# Designing a minibinder for a DUF1491 family protein

The target was a DUF1491 family protein: MSRLKSAIWVAAYLRRCQTEGVFGAVRRRGAEEAGAVFVKVALLDGTAMLYTPAPQSAYDESRPVDRVFAPSPPQPVEERKIEERLQKEISFDPDVWIVETEDKAGRHFLELAKA

The starting binder was: SLAKRNFVQSGIRIADRLQKDQEKEKDPKEAVEILKESIKSLEDLIEAIEKLVKPGEKELIALIEELKKKVEGFKKALKEREKEVKKEEAANGN

All structures and effects on binding described here are computed estimates that have not been tested experimentally.

1. The first variant changed F to S at position 7 and R to Y at position 17, both in the binder's first helix. F7 had rested against target Q18, G21, V22 and F23, while R17 had paired with target E79 near the positively charged R27 and K40. For this variant, predicted affinity declined sharply, and the starting design was kept. The model could not place the binder with confidence. Losing the aromatic ring at position 7 was a plausible cause, though the tyrosine may have contributed.

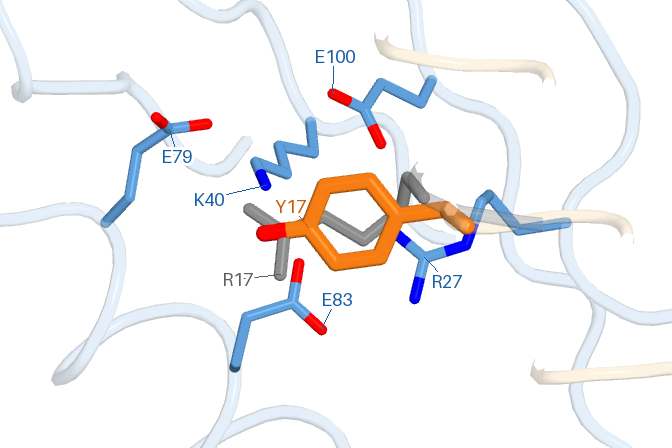
R to Y at binder position 17, with the old side chain in gray, the new one in orange, and target R27, K40, E79, E83 and E100 in blue. The close-ups each come from a single predicted structure, whose polar contacts are dashed; a bond that most other predictions lack is treated as absent in the text.

2. Next came S to N at position 1, at the binder's tip, and N to P at position 6, in its first helix. Neither original residue had touched the target consistently. Predicted binding suffered badly, and the changes were dropped. No reliable bound arrangement emerged. Proline cannot donate the backbone hydrogen bond a helix relies on, so it may have distorted the stretch carrying binder F7.

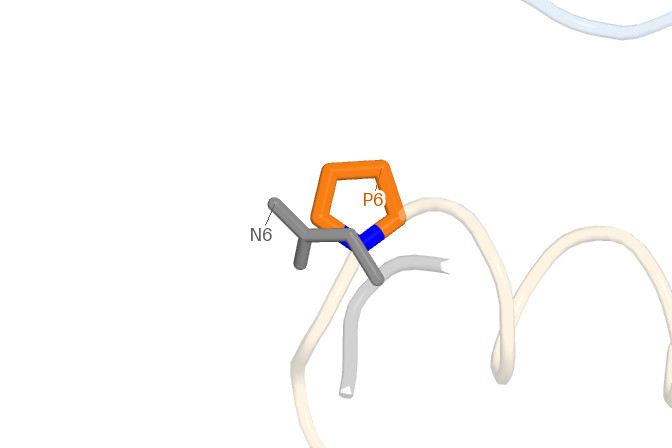
N to P at binder position 6, with no target residue near enough to show.

3. This variant changed L to E at position 52, in the second helix, and K to D at position 54, in the following loop. Neither site had a lasting contact with the target. Here the model had the binder holding on about as well as before, so the starting design stayed. The new acids made no steady contacts either, which probably explains the indifference.

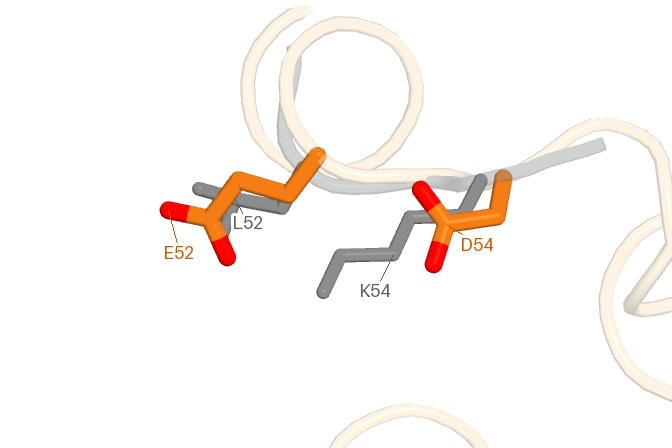
L to E at binder position 52 and K to D at position 54, with no target residue near enough to show.

4. In the second helix, L to F at position 42 came with L to N at position 45. Both leucines had leaned on target F23. Modelled in complex with the target, this variant appeared to be a much stronger binder and became the best design so far. Binder F42 reached target A25 as well as F23, while binder N45 stayed against F23 and hydrogen-bonded to target Q18 and the backbone of G24. Elsewhere, binder I14 met target E100 and T101, and binder S38 bonded to the target's V26 backbone, although binder F7 left Q18. A better fit along this target strand likely helped, but neither change could be credited alone.

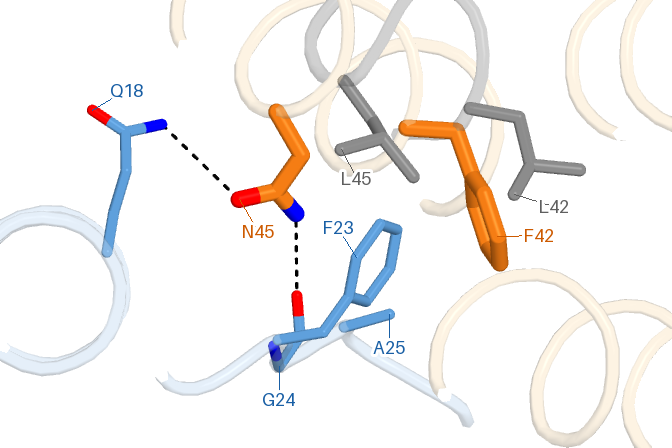
L to F at binder position 42 and L to N at position 45, with target Q18, F23, G24 and A25.

5. The next changes were D to Q at position 21, in the first helix, and L to V at position 67, in the third. D21 had formed a salt bridge with target R27, and L67 had touched target F23. According to the model, the pair likely enhanced binding, and both were carried forward. Binder Q21 hydrogen-bonded to R27, while V67 had no steady partner. Binder R17 also no longer sat close to R27, so reduced repulsion may have helped, even though some contacts gained in variant 4 lapsed.

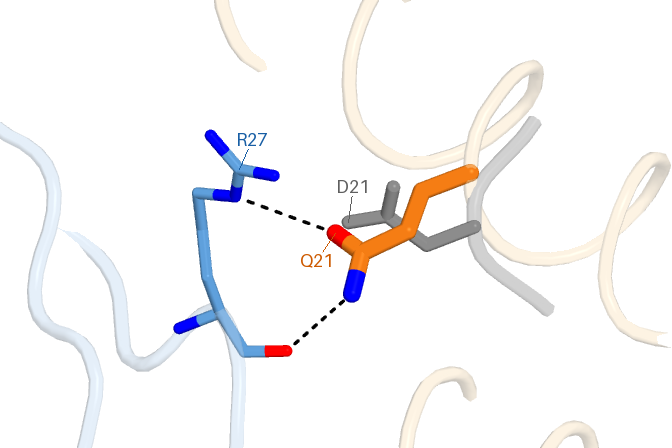
D to Q at binder position 21, with target R27.

6. This variant trimmed the first helix with R to G at position 17 and Q to A at position 21. R17 by now paired with target E100 and E102, close to target K40, and Q21 bonded to target R27. With these changes applied, predicted binding stayed flat, and neither was kept. G17 made no steady contact, and A21 only grazed R27. The arginine's salt bridges were perhaps offset by repulsion from the target's lysine.

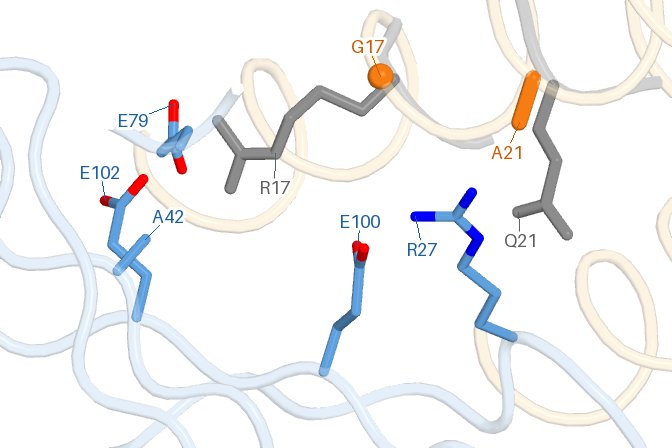
R to G at binder position 17 and Q to A at position 21, with target R27, A42, E79, E100 and E102.

7. Q to I at position 21 was then combined with I to S at position 34, in the second helix. Q21 had hydrogen-bonded to target R27, which I34 only brushed. For this variant, computed affinity improved, making it the best design so far. Binder I21 lay against R27, and S34 bonded to the backbone of target R29. Binder E25 and E30 also gained salt bridges to target R28. Isoleucine may have suited the hydrocarbon stem of arginine, and the small serine may have let the helix settle closer, but their effects were not separated.

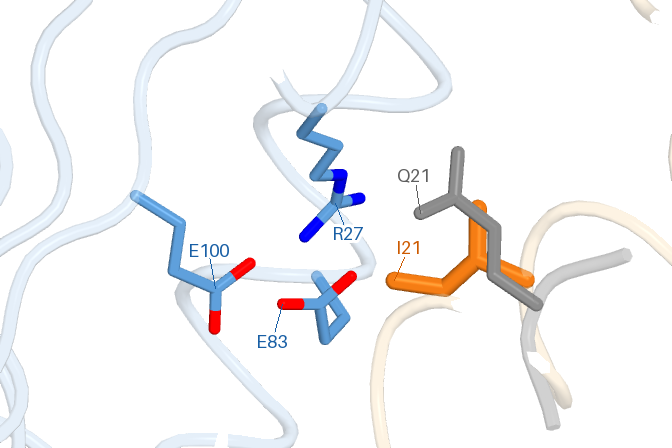
Q to I at binder position 21, with target R27, E83 and E100.

8. The next variant made two hydrophobic swaps, L to I at position 18 and F to M at position 42. L18 had touched target R27, and F42 had covered target F23 and A25. Predicted binding was essentially unaffected, and the swaps were not adopted. Both new side chains kept the same partners, suggesting that position 42 did not require an aromatic ring.

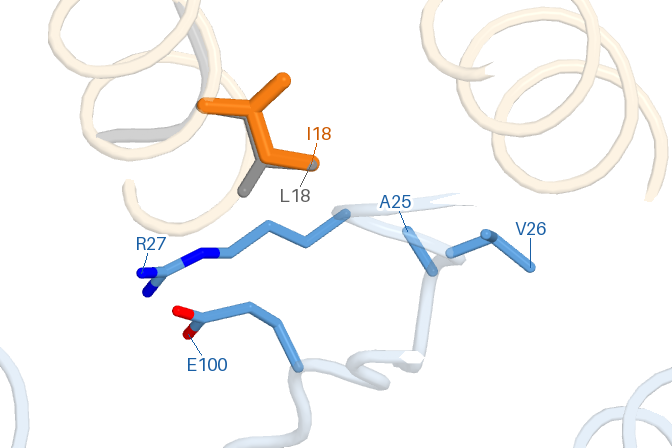
L to I at binder position 18, with target A25, V26, R27 and E100.

9. R to I at position 17 came with S to K at position 38, in the second helix. R17 had paired with target E100 and E102, and S38 had bonded to the backbone of target V26. The upshot was far weaker predicted binding, so variant 7 stayed. The model found no dependable placement for the binder. Since R17 had been expendable in variant 6, suspicion fell on the lysine, a long, positive side chain placed against the target's backbone near R27.

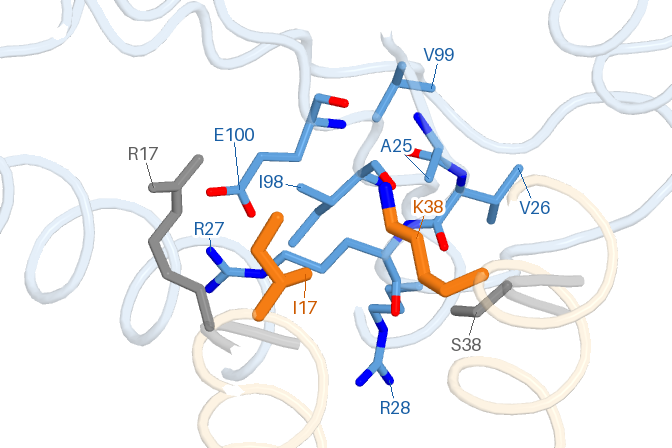
R to I at binder position 17 and S to K at position 38, overlaid on the earlier design's pose, with target A25 to R28 and I98 to E100.

10. Two tyrosines entered the second helix, through E to Y at position 30 and S to Y at position 34. E30 had paired with target R28, and S34 had bonded to the backbone of target R29. In the modelled complex, this looked like a much weaker binder, and it was set aside. Y30 bonded to the R29 backbone, while Y34 bonded to the backbone of target R27 and lay against R27 and R28. However, binder R13, I14 and E25 lost their respective contacts with target L44, T101 and R28. The bulky rings may have made local contacts at the expense of the wider fit.

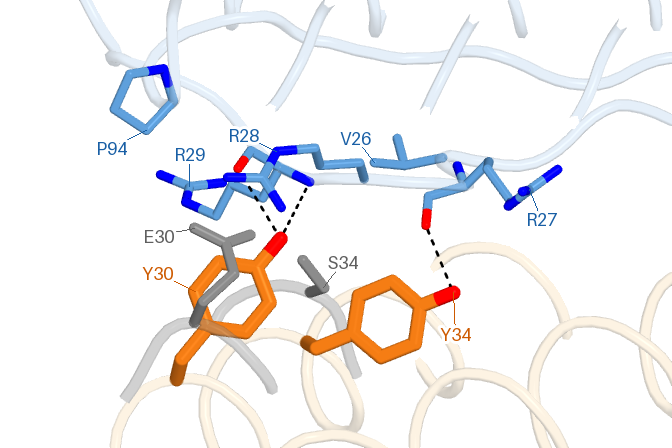
E to Y at binder position 30 and S to Y at position 34, with target V26, R27, R28, R29 and P94.

11. This variant changed R to I at position 13, in the first helix, and D to S at position 44, in the second. R13 had touched target L44 and paired with target E102, while the backbone of binder D44 bonded to target Q18. The model indicated little effect on binding, and neither change was retained. I13 still touched E102, and S44 added a side-chain bond to Q18. The lost salt bridge was apparently either minor or compensated for.

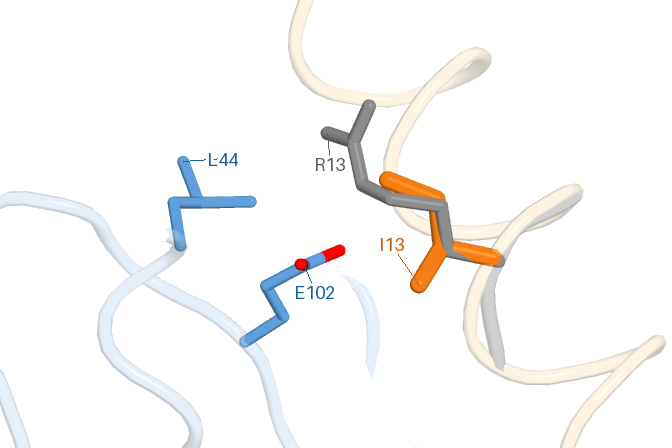
R to I at binder position 13, with target L44 and E102.

12. Early in the second helix, E to G at position 30 accompanied E to D at position 33. E30 had formed a salt bridge with target R28, and E33 had rested on target R29. With both applied, expected binding stayed level, leaving variant 7 in place. G30 lost its hold on the target, while D33 still reached R29. This hinted that variant 10 had suffered more from added bulk than from losing E30.

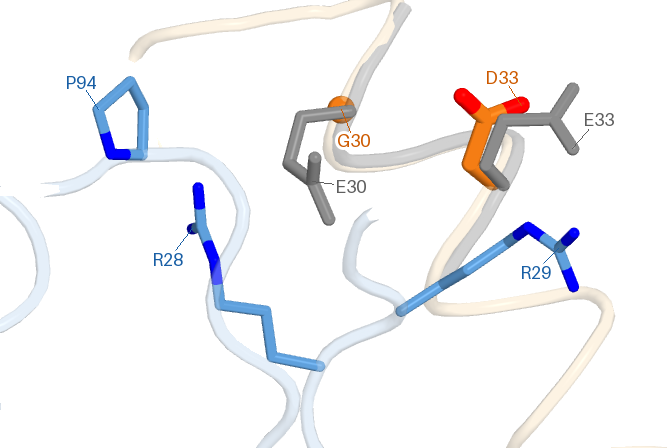
E to G at binder position 30 and E to D at position 33, with target R28, R29 and P94.

13. Further along that helix came E to D at position 37 and N to T at position 45. E37 had touched target V26 and W97 and paired with R29, while N45 had engaged target Q18, F23 and G24. For this variant, predicted affinity held steady, and the changes were left behind. D37 kept V26 and the salt bridge but lost W97. T45 kept only its contact with F23, so the asparagine's hydrogen bonds seemed dispensable.

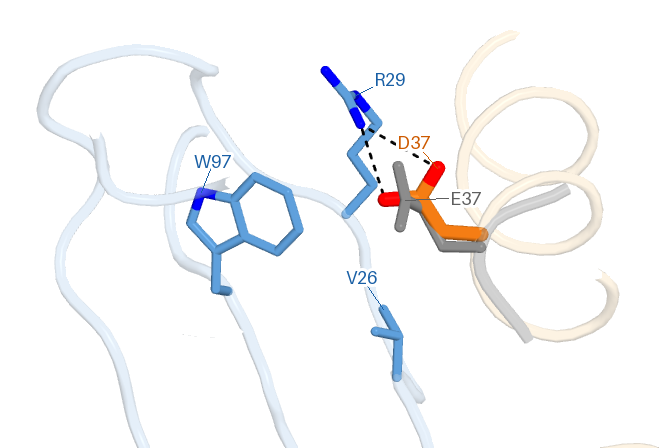
E to D at binder position 37, with target V26, R29 and W97.

14. E to A at position 33 was paired with N to H at position 45. E33 had lain against target R29, and N45 had touched target F23 while bonding to Q18 and the G24 backbone. As for binding, the prediction hardly moved, and variant 7 remained the best design so far. A33 still touched R29, and H45 reproduced the asparagine's contacts while also leaning on Q18. The charge at position 33 apparently mattered little.

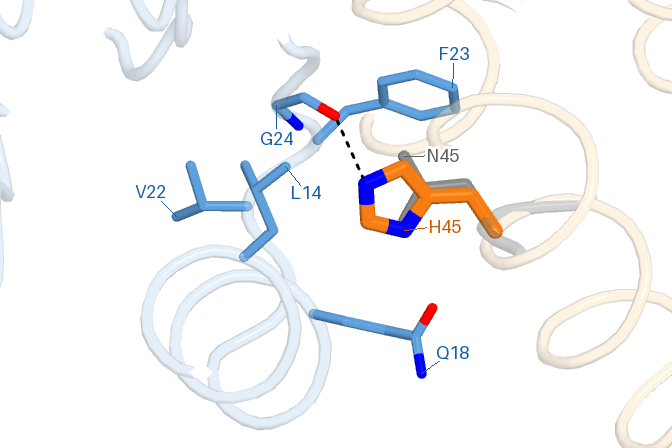
N to H at binder position 45, with target L14, Q18, V22, F23 and G24.

15. The next variant changed S to T at position 38 and F to H at position 42. S38 had bonded to the backbone of target V26, and F42 had sat against target F23 and A25. It came out binding about the same in the model and was not taken up. T38 preserved the hydrogen bond, and H42 kept F23 but lost A25. Covering F23 was probably the main job of position 42.

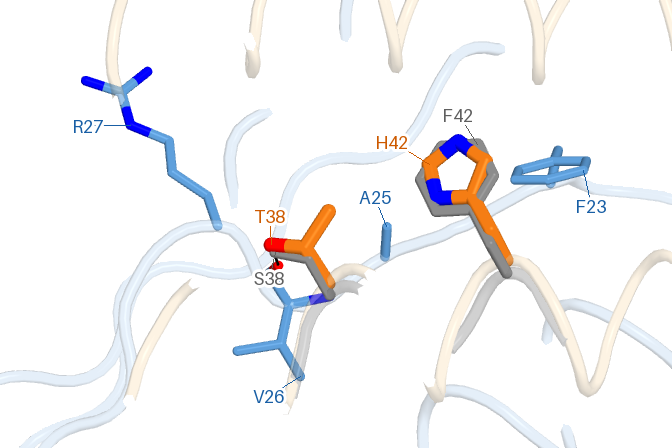
S to T at binder position 38 and F to H at position 42, with target F23, A25, V26 and R27.

16. In the middle of the second helix, E to L at position 37 came with S to Y at position 41. E37 had contacted target V26, R29 and W97, while S41 had touched target A25 and bonded to the V26 backbone. Modelled with the target, the variant seemed no different as a binder, so nothing was carried forward. L37 kept the same neighbors without the salt bridge, and Y41 reached target A11, L14 and V26. New hydrophobic contact may have balanced the lost polar bonds.

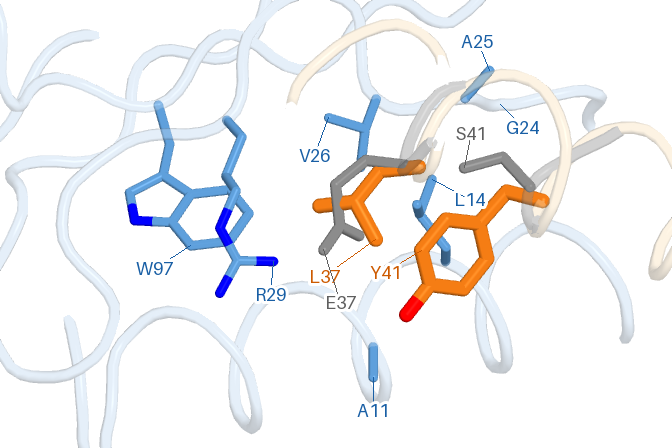
E to L at binder position 37 and S to Y at position 41, with target A11, L14, G24, A25, V26, R29 and W97.

17. This variant changed E to D at position 30 and D to H at position 44. E30 had paired with target R28, and D44 had bonded through its backbone to target Q18. By the model's account, the changes likely had no real effect on binding, and they were not kept. D30 retained the salt bridge and H44 the backbone bond, which presumably depended little on the side chain.

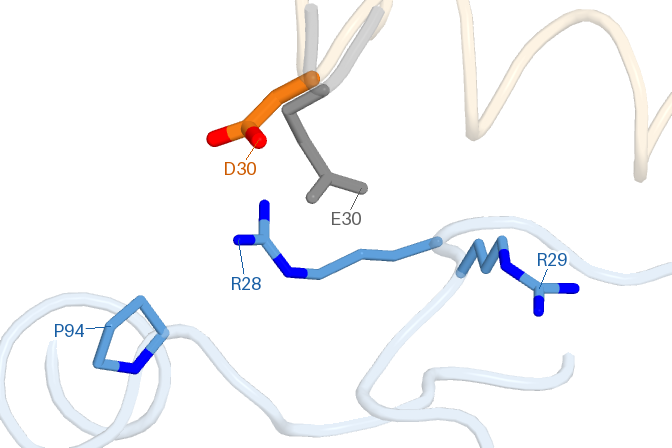
E to D at binder position 30, with target R28, R29 and P94.

18. L to I at position 18 returned, this time with S to A at position 38. L18 had rested on target R27, and S38 had bonded to the backbone of target V26. With these changes in place, computed binding stayed flat, and variant 7 stood. I18 still met R27, while A38 only skimmed V26. Alongside the threonine and lysine variants, this suggested that small size mattered more at position 38 than the hydrogen bond.

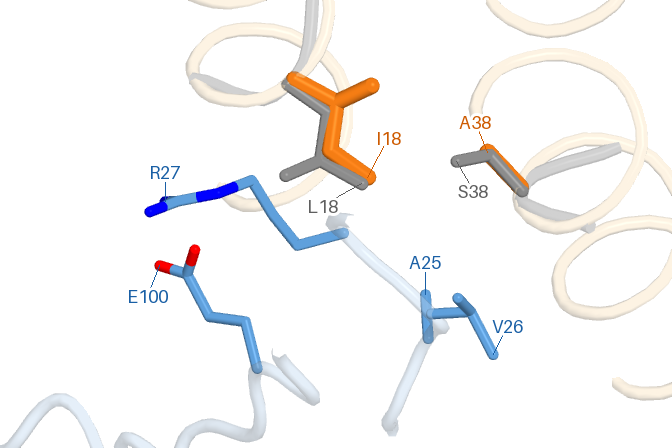
L to I at binder position 18 and S to A at position 38, with target A25, V26, R27 and E100.

19. F to I at position 7 was combined with S to D at position 41. F7 had covered target G21, V22 and F23, and S41 had touched target A25 and bonded to the V26 backbone. For this variant, predicted affinity fell steeply, and both changes were dropped. I7 lost V22, while D41 kept the serine's contacts. Further away, binder E25 lost its salt bridge to target R28, and binder S34 its bond to target R29. Poorer coverage of the target loop, the cost of burying an acid, or both could have been responsible.

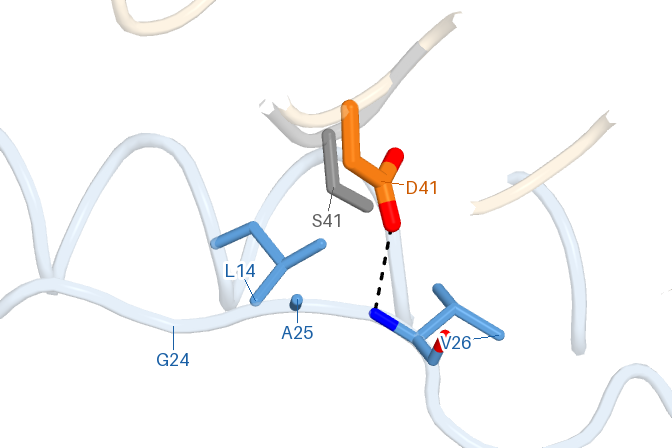
S to D at binder position 41, with target L14, G24, A25 and V26.

The best design overall was variant 7, with a confidently modelled interface and far better predicted binding than the start. It carried D to I at position 21, I to S at position 34, L to F at position 42, L to N at position 45 and L to V at position 67.

Its sequence was: SLAKRNFVQSGIRIADRLQKIQEKEKDPKEAVESLKESIKSFEDNIEAIEKLVKPGEKELIALIEEVKKKVEGFKKALKEREKEVKKEEAANGN

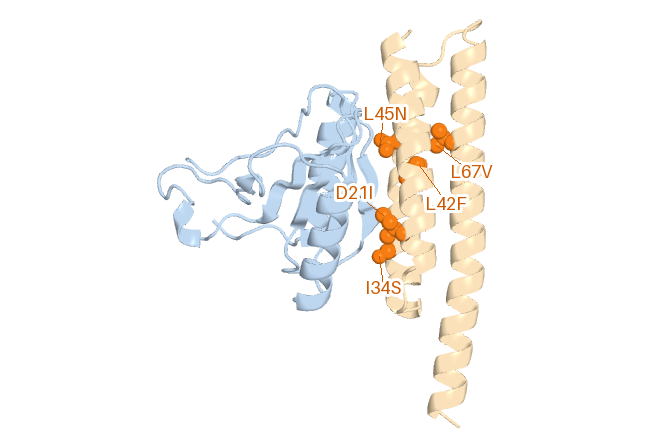
The whole final complex, with the target in pale blue, the binder in pale orange and the side chains that differ from the start as orange spheres.

The predictions favored a binder whose first two helices covered the target from G21 to R29, especially around F23. On the binder, that meant keeping phenylalanine at position 7 and pairing F, M or H at position 42 with a polar N, T or H at position 45. Along the target's backbone, they favored small side chains: serine at binder position 34, and S, T or A at position 38. Facing target R27, uncharged residues did well, with L or I at binder position 18 and I at position 21. Individual salt bridges from binder positions 13, 17, 30 and 37 appeared replaceable.

The predictions argued against proline in the binder's first helix, lysine at position 38, tyrosines at positions 30 and 34 together, and possibly an acid at position 41, where tyrosine was tolerated. Because every variant carried two changes, these preferences for single positions remain inferences.